# Mutating a nanobody against holo-[acyl-carrier-protein] synthase

The target was holo-[acyl-carrier-protein] synthase from Entomoplasmatales.

Target sequence: MNPRVGIDILEISRLDLKPVFLERILTLHELEEYQKFEDLGRKKEFCAGRWAAKEAIYKVLDEKERLPFSQLEIGYRNDRPIILTSPFESIAISISHEKHYSVAIALRWQ

Starting nanobody, numbered sequentially along the chain: QVQLQESGGGLVQPGGSLRLSCAASGTTSIGFAMGWYRQAPGKERELVASINSEDITSYAESVEGRFTISRDNVKNTLYLQMNSLKPEDTAMYYCRDLVSNSWGQGTQVTVSS

Predicted starting complex, target first:
Amino acid sequence: MNPRVGIDILEISRLDLKPVFLERILTLHELEEYQKFEDLGRKKEFCAGRWAAKEAIYKVLDEKERLPFSQLEIGYRNDRPIILTSPFESIAISISHEKHYSVAIALRWQ
Amino acid sequence: QVQLQESGGGLVQPGGSLRLSCAASGTTSIGFAMGWYRQAPGKERELVASINSEDITSYAESVEGRFTISRDNVKNTLYLQMNSLKPEDTAMYYCRDLVSNSWGQGTQVTVSS
């Protein structure tokens, strides 16, 4: 039995937070959370983490399973990131930030 | 810069209906993610309904089935149709562009016998 693993890393400073980009990457709920931050650096960090996580998730999905990023919602339970979008709740994810980078990993058992 | 102007509020009896409008002007259209919020006296502002660029909608449980968010891109106007109004719907209602984080000034809705 071989698990599927996806990883992605993003440089936070290179994000351009234009409306079209935000609409493409974030769900409505995630956009509400994004707007609670006043600091631009925290906004970029939030968006980079979500983007890296969704890229990592895509790498463990079959092509036919892939949803637009704006419909693939990530939340938190017990201080851990989880996928809220059915039927992908069992895919494990982790997100980490450094000063300049966000990295995320997705793990799927078949 | 987006400027948002709400209208359509007023006094209505329980069970009645109102349609709120939010006219958008400036460099941004209502074609991005938009929302209606409300704030009752002494309470925090809460999301009532939202709509994204693909017309996917979301509603608070307290209004689902009674309120409908929509927009008219030609008129650059966002709407909230409020049916079966209850006294607990009494609040100042605000329009918001969720992408630019712009707010309107609000329109008062009062539901009382």
């Amino acid at each position: 039995m071989n698990p599927r693993v996806g990883i992605d890393i993003l440089e936070i400073s290179r994000l351009d937070l234009k409306p079209v980009f935000l609409e493409r990457i974030l769900t409505l709920h995630e956009l509400e959370e994004y707007q609670k931050f006043e600091d631009l650096g925290r906004k970029k960090e939030f968006c980079a983490g979500r983007w890296a996580a969704k890229e990592a998730i895509y790498k463990v999905l079959d092509e036919k399973e892939r949803l637009p990023f704006s419909q693939l919602e990530i939340g938190y339970r017990n201080d851990r990131p989880i996928i809220l979008t059915s039927p992908f709740e069992s895919i494990a994810i982790s997100i980490s930030h450094e000063k300049h980078y966000s990295v995320a990993i997705a793990l799927r058992w078949q | 810069q987006v400027q948002l102007q709400e209208s359509g509020g007023g006094l209505v009896q329980p069970g009645g209906s109102l349609r709120l409008s939010c006219a958008a002007s400036g460099t941004t259209s209502i074609g991005f993610a938009m929302g209606w919020y409300r704030q009752a006296p002494g309470k925090e502002r809460e999301l009532v309904a939202s709509i994204n660029s693909e017309d996917i909608t979301s509603y608070a449980e307290s209004v689902e089935g009674r309120f409908t968010i929509s927009r008219d891109n030609v008129k650059n106007t966002l709407y909230l149709q409020m049916n079966s109004l209850k006294p607990e719907d009494t609040a100042m209602y605000y329009c918001r562009d969720l992408v630019s984080n712009s707010w309107g000034q609000g329109t008062q809705v009062t539901v009382s016998s």

All structures and binding changes described here were predicted by computation, and none was measured.

## R96L

The first mutation replaced Arg96 in the binder's CDR3, which only grazed the target's Gln35. Set against the parent, here the starting design, R96L was predicted to bind less well. The mutant could not be placed reliably on the target. So slight a contact hardly explained the loss, but arginine's charge or its support of the loop may have mattered.

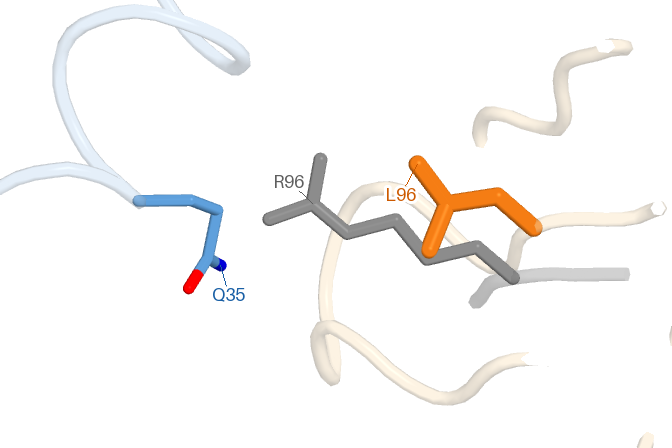
R96L near the target's Gln35, with the old side chain gray, the new one orange and target residues blue. These views use one predicted model apiece and draw its polar contacts as dashes; the text follows the consensus of the predictions, so the two can differ.

## S50W and L98H

Ser50 in CDR2 brushed the target's Leu28, while Leu98 in CDR3 rested against its Glu32 and made a backbone hydrogen bond to its Gln35. Calculations indicated that S50W with L98H strongly disfavored complex formation. No dependable binding geometry emerged. Tryptophan may have crowded the interface, or polar histidine may have been a poor substitute for leucine.

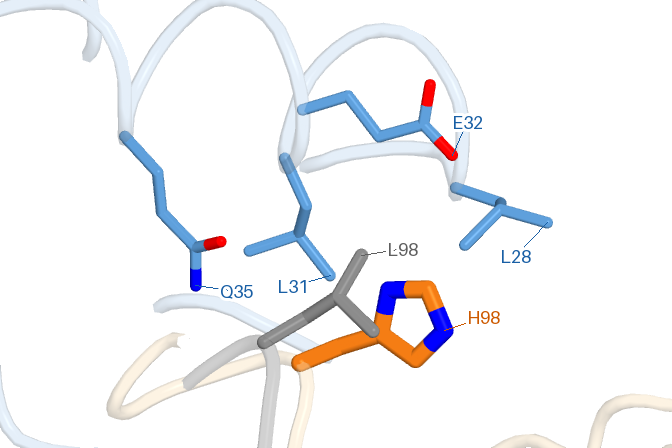
L98H with the target's Leu28, Leu31, Glu32 and Gln35.

## S50R and R96F

This mutant changed two binder residues at the margin of contact, Ser50 by the target's Leu28 and Arg96 by its Gln35. The pair seemed to diminish predicted affinity sharply, leaving the complex uncertain. Removing Arg96 had already proved costly, although a long, charged residue at position 50 could have added to the penalty.

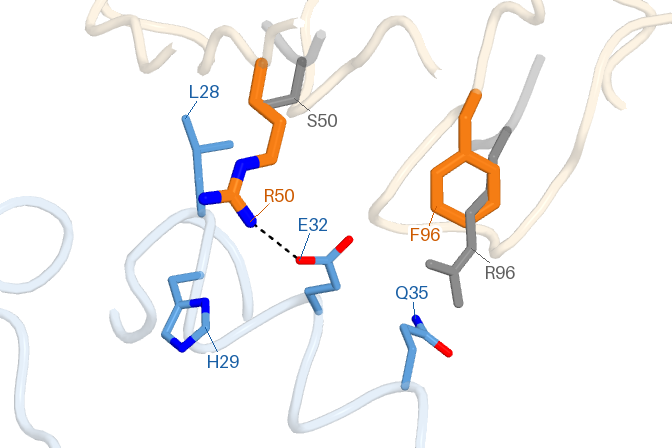
S50R and R96F with the target's Leu28, His29, Glu32 and Gln35.

## F32Y

Phe32 in CDR1 lay against Pro19, Val20 and Glu23 on a target helix, and F32Y added a hydroxyl to its ring. After this mutation, predicted affinity held about level. Tyrosine kept the contacts with Pro19 and Glu23 but lost Val20. The shared aromatic ring probably did most of the work, and the parent kept phenylalanine.

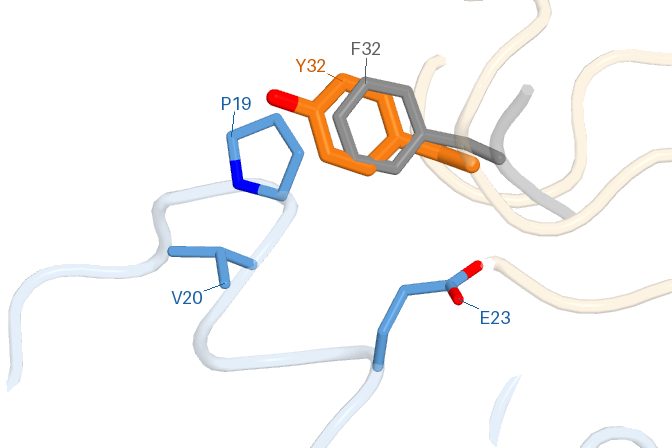
F32Y with the target's Pro19, Val20 and Glu23.

## V99Q

Val99 in CDR3 touched the target's Pro19 and Glu23, and its backbone hydrogen-bonded to the target's Gln35. Swapped into the parent, V99Q impaired predicted binding. The model gave no trustworthy arrangement of the two proteins. A flexible, polar amide was probably ill suited to a site beside proline's nonpolar ring.

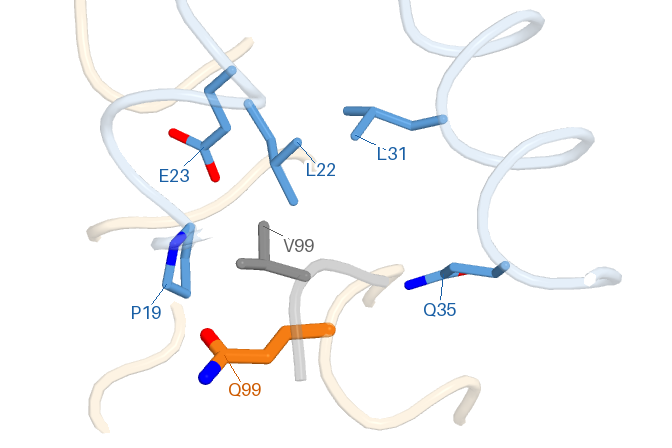
V99Q with the target's Pro19, Leu22, Glu23, Leu31 and Gln35.

## L98Y

L98Y put an aromatic ring where the binder's Leu98 met the target's Glu32 and bonded through its backbone to Gln35. Checked in silico, it looked like a downgrade, and its position on the target was unresolved. The large, rigid ring may not have fitted with the backbone close enough to keep that bond.

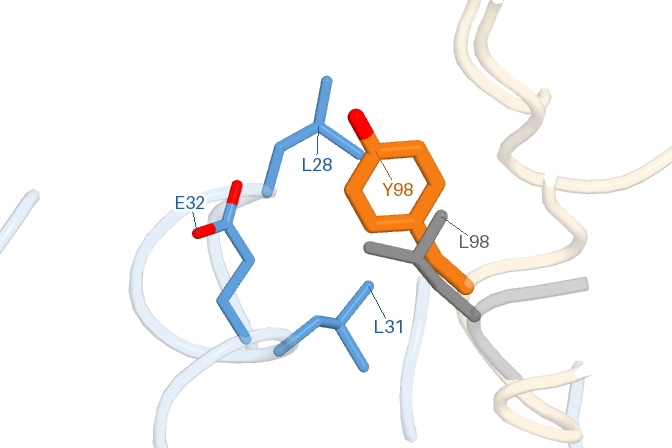
L98Y with the target's Leu28, Leu31 and Glu32.

## S53R

Ser53 in CDR2 hydrogen-bonded to the target's Glu23 through both backbone and side chain. The S53R mutant's predicted binding was essentially indistinguishable from the parent's. Arginine kept the backbone bond and lay against Glu23 without forming a salt bridge. The new packing perhaps just offset the lost hydroxyl bond, and serine stayed.

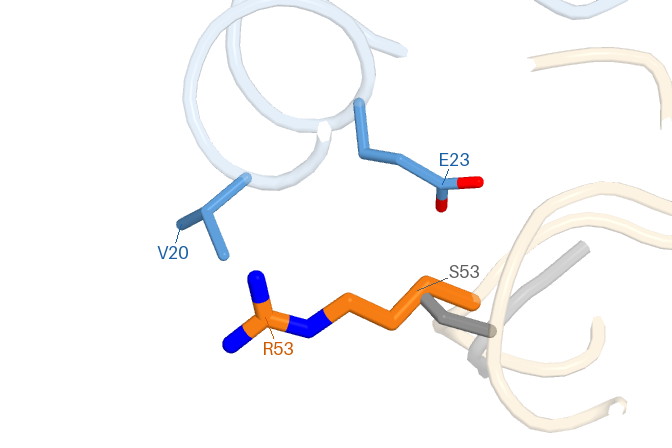
S53R with the target's Val20 and Glu23.

## L98V

L98V shortened the binder side chain that leaned on the target's Glu32, at a position whose backbone bonded to Gln35. Calculations indicated that it was roughly neutral toward complex formation. Valine preserved that bond and contacted the target's Leu28 and Leu31 instead of Glu32, while the binder's Asn52 lost touch with Leu28. These exchanges apparently balanced, and the mutation was not retained.

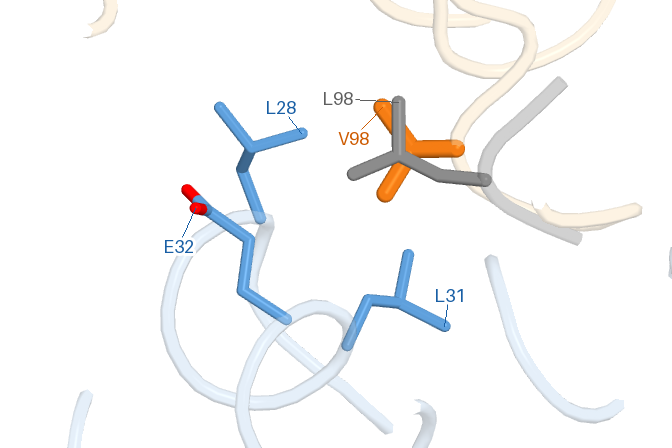
L98V with the target's Leu28, Leu31 and Glu32.

## N101S

Asn101 in CDR3 sat against the target's Gln35, and N101S replaced its amide with a shorter hydroxyl side chain. The mutation seemed to lower predicted affinity. No convincing complex was obtained. Serine may have covered Gln35 less fully or supported the loop less well.

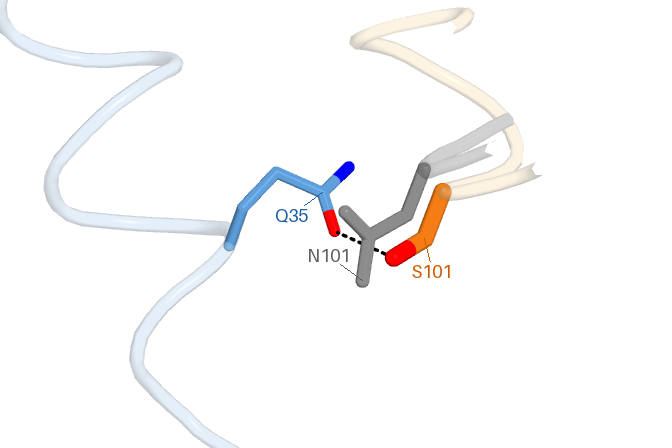
N101S beside the target's Gln35.

## F32H and A33N

Two CDR1 neighbors changed together: Phe32, which covered the target's Pro19, Val20 and Glu23, and Ala33, whose backbone hydrogen-bonded to Glu23. As a result of F32H and A33N, predicted affinity fell steeply. The binding mode became unclear. Histidine offered a smaller, more polar ring, and asparagine added bulk beside a backbone bond, so either could have been responsible.

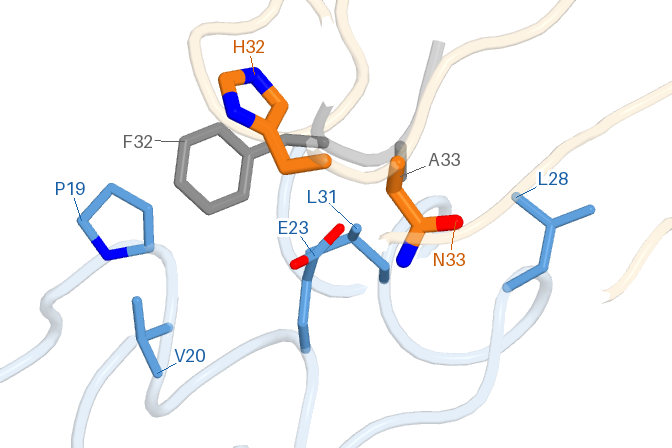
F32H and A33N with the target's Pro19, Val20, Glu23, Leu28 and Leu31.

## L98I

L98I moved the branch point of the binder's Leu98, the residue engaging the target's Glu32 and Gln35. Introduced into the parent, it left predicted binding much the same. Isoleucine traded Glu32 for the target's Leu31 and kept the backbone bond to Gln35, while the binder's Ala33 gained packing against Glu23. Position 98 appeared to accept branched aliphatic residues about equally, and leucine remained.

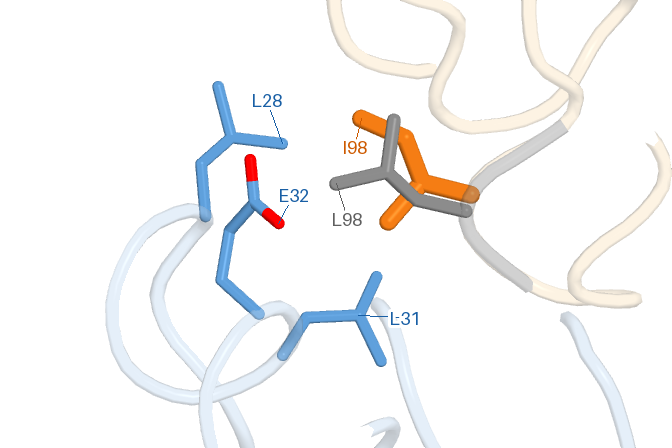
L98I with the target's Leu28, Leu31 and Glu32.

## V99I

V99I added one carbon to the binder's Val99, which contacted the target's Pro19 and Glu23 and bonded through its backbone to Gln35. In silico, it looked like an upgrade, and this mutant became the parent. Isoleucine kept Pro19 and the backbone bond but reached the target's Leu22 in place of Glu23. Exchanging a charged neighbor for a hydrophobic one probably buried more nonpolar surface, consistent with glutamine's poor showing here.

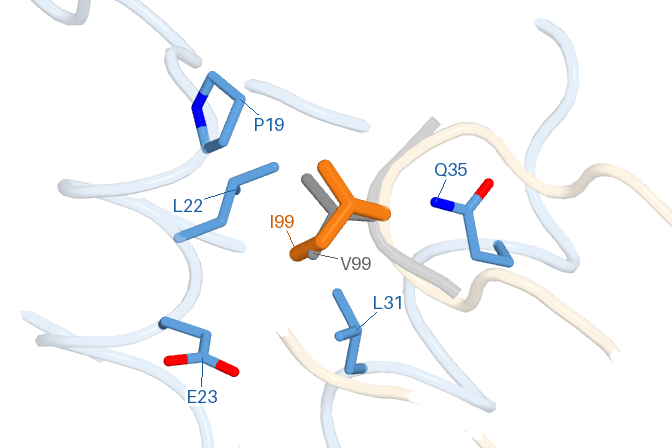
V99I with the target's Pro19, Leu22, Glu23, Leu31 and Gln35.

## R96Y and I99G

In the new parent, Arg96 skimmed the target's Glu32 and Gln35, while Ile99 nestled against its Pro19 and Leu22 and bonded to Gln35. Compared with that parent, R96Y with I99G was predicted to bind far more weakly. The mutant had no well-defined placement. Glycine removed the hydrophobic side chain and may have loosened CDR3, but losing Arg96 was also a plausible cause.

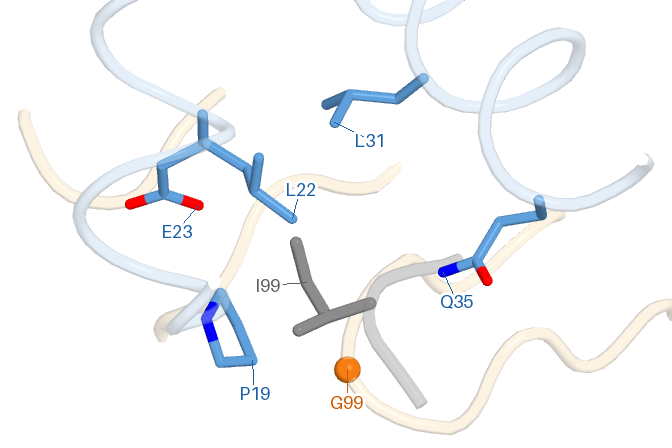
I99G with the target's Pro19, Leu22, Glu23, Leu31 and Gln35.

## I51R

Ile51 in CDR2 had no consistent contact with the target. Calculations indicated that I51R favored complex formation, and it was carried forward alongside Ile99. The new arginine made only glancing contact with the target's Leu28, too little to explain the gain. An indirect effect on how CDR2 sat was possible.

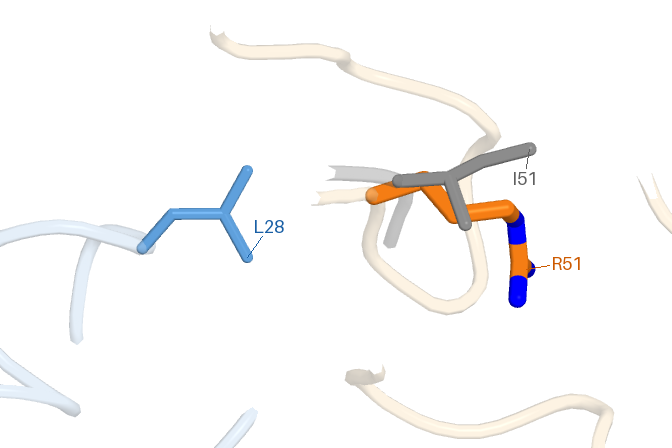
I51R near the target's Leu28.

## R51S and I99R

The parent's Arg51 grazed the target's Leu28. Its Ile99 now contacted the target's Leu31 as well as Pro19 and Leu22, with the backbone bond to Gln35 intact. R51S with I99R seemed to reduce predicted affinity severely, and no credible complex formed in the model. Placing a charge among three nonpolar residues was the likelier problem, though the mutations were not separated.

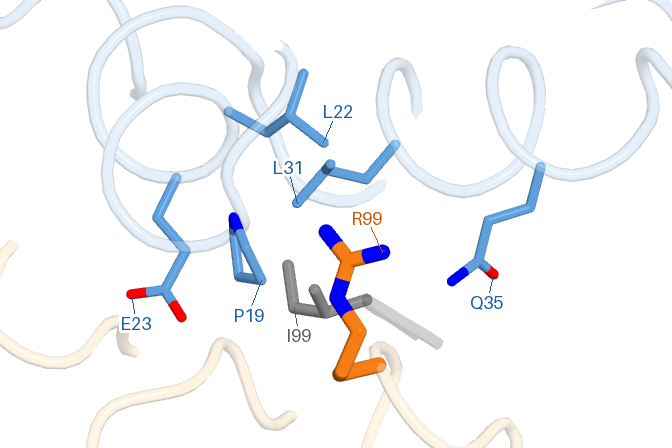
I99R with the target's Pro19, Leu22, Glu23, Leu31 and Gln35.

## R51G and S58R

Arg51 and Ser58, both in CDR2, each made only faint contact with the target's Leu28. As a result of R51G and S58R, predicted affinity increased, and both entered the parent. Arg58 lay along the target's Leu28 and His29 and formed a salt bridge with its Glu32. Gly51 remained marginal, and the binder's Asn52 lost its Leu28 contact.

Arginine plausibly suited this site because its long stem could cover leucine while its charged tip reached glutamate. Neither mutation was tested alone, however, so the gain belonged to the pair.

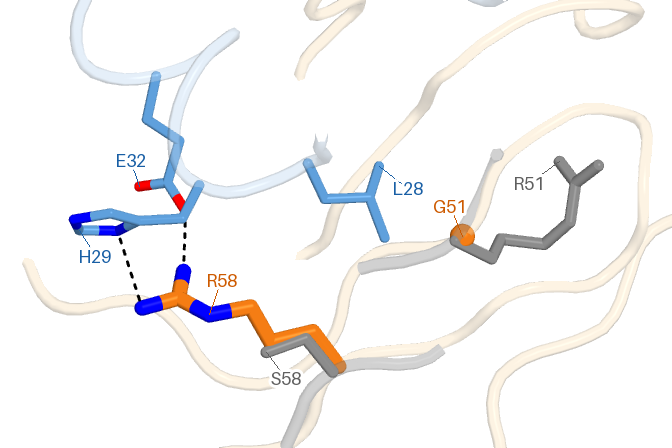
R51G and S58R with the target's Leu28, His29 and Glu32.

## S50T and N101S

The binder's Ser50 by now rested firmly against the target's Leu28, and Asn101 still lay against its Gln35. Swapped into the parent, S50T and N101S greatly impaired predicted binding.

Thr50 contacted and hydrogen-bonded to the target's Glu32, Ser101 hydrogen-bonded to Gln35, and the binder's Asn52 and Ile56 picked up contacts with Leu28. However, the framework residue Tyr37 lost its hydrogen bond to Glu32. Threonine may have displaced that bond, but N101S had also been unfavorable alone. New contacts were evidently no guarantee of a better design.

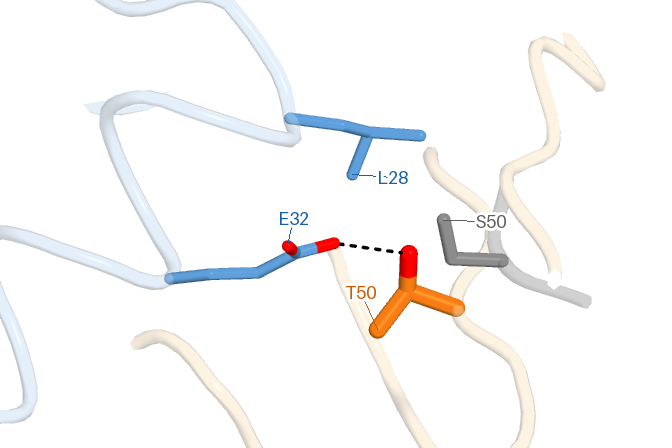
S50T with the target's Leu28 and Glu32.

## The final design and what the target favors

The best design was the mutant produced by R51G and S58R, which differed from the start by I51G, S58R and V99I. It was predicted to bind far better than the starting nanobody, with a confidently modelled interface.

Final sequence: QVQLQESGGGLVQPGGSLRLSCAASGTTSIGFAMGWYRQAPGKERELVASGNSEDITRYAESVEGRFTISRDNVKNTLYLQMNSLKPEDTAMYYCRDLISNSWGQGTQVTVSS

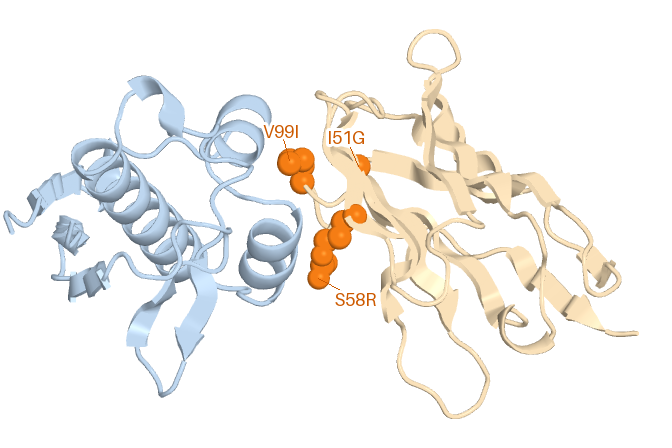
The final complex, with the target pale blue, the binder pale orange and side chains that differ from the start as orange spheres.

The predictions favored hydrophobic cover for the target's Pro19, Val20, Leu22 and Leu31. On the binder, that meant isoleucine at position 99 and phenylalanine or tyrosine at 32. Position 98 accepted leucine, valine or isoleucine, each preserving the backbone bond to the target's Gln35, which was also held by the backbone of Ile99 and contacted by Asn101.

The target's two interface glutamates had polar partners in the favored design. Glu23 took hydrogen bonds from the binder's Ala33 backbone and from Ser53, where arginine was also tolerated. Glu32 paired with the binder's Tyr37 and Arg58. That arginine, introduced together with Gly51, also shared the target's Leu28 with Ser50.

The predictions argued against glutamine at binder position 99, tyrosine at 98, serine at 101 and leucine in place of Arg96, despite that arginine's slight contact. Larger residues at 50, glycine or arginine at 99, histidine at 32 or 98, asparagine at 33 and aromatics at 96 appeared only in unfavorable pairs, so the case for avoiding each was less certain.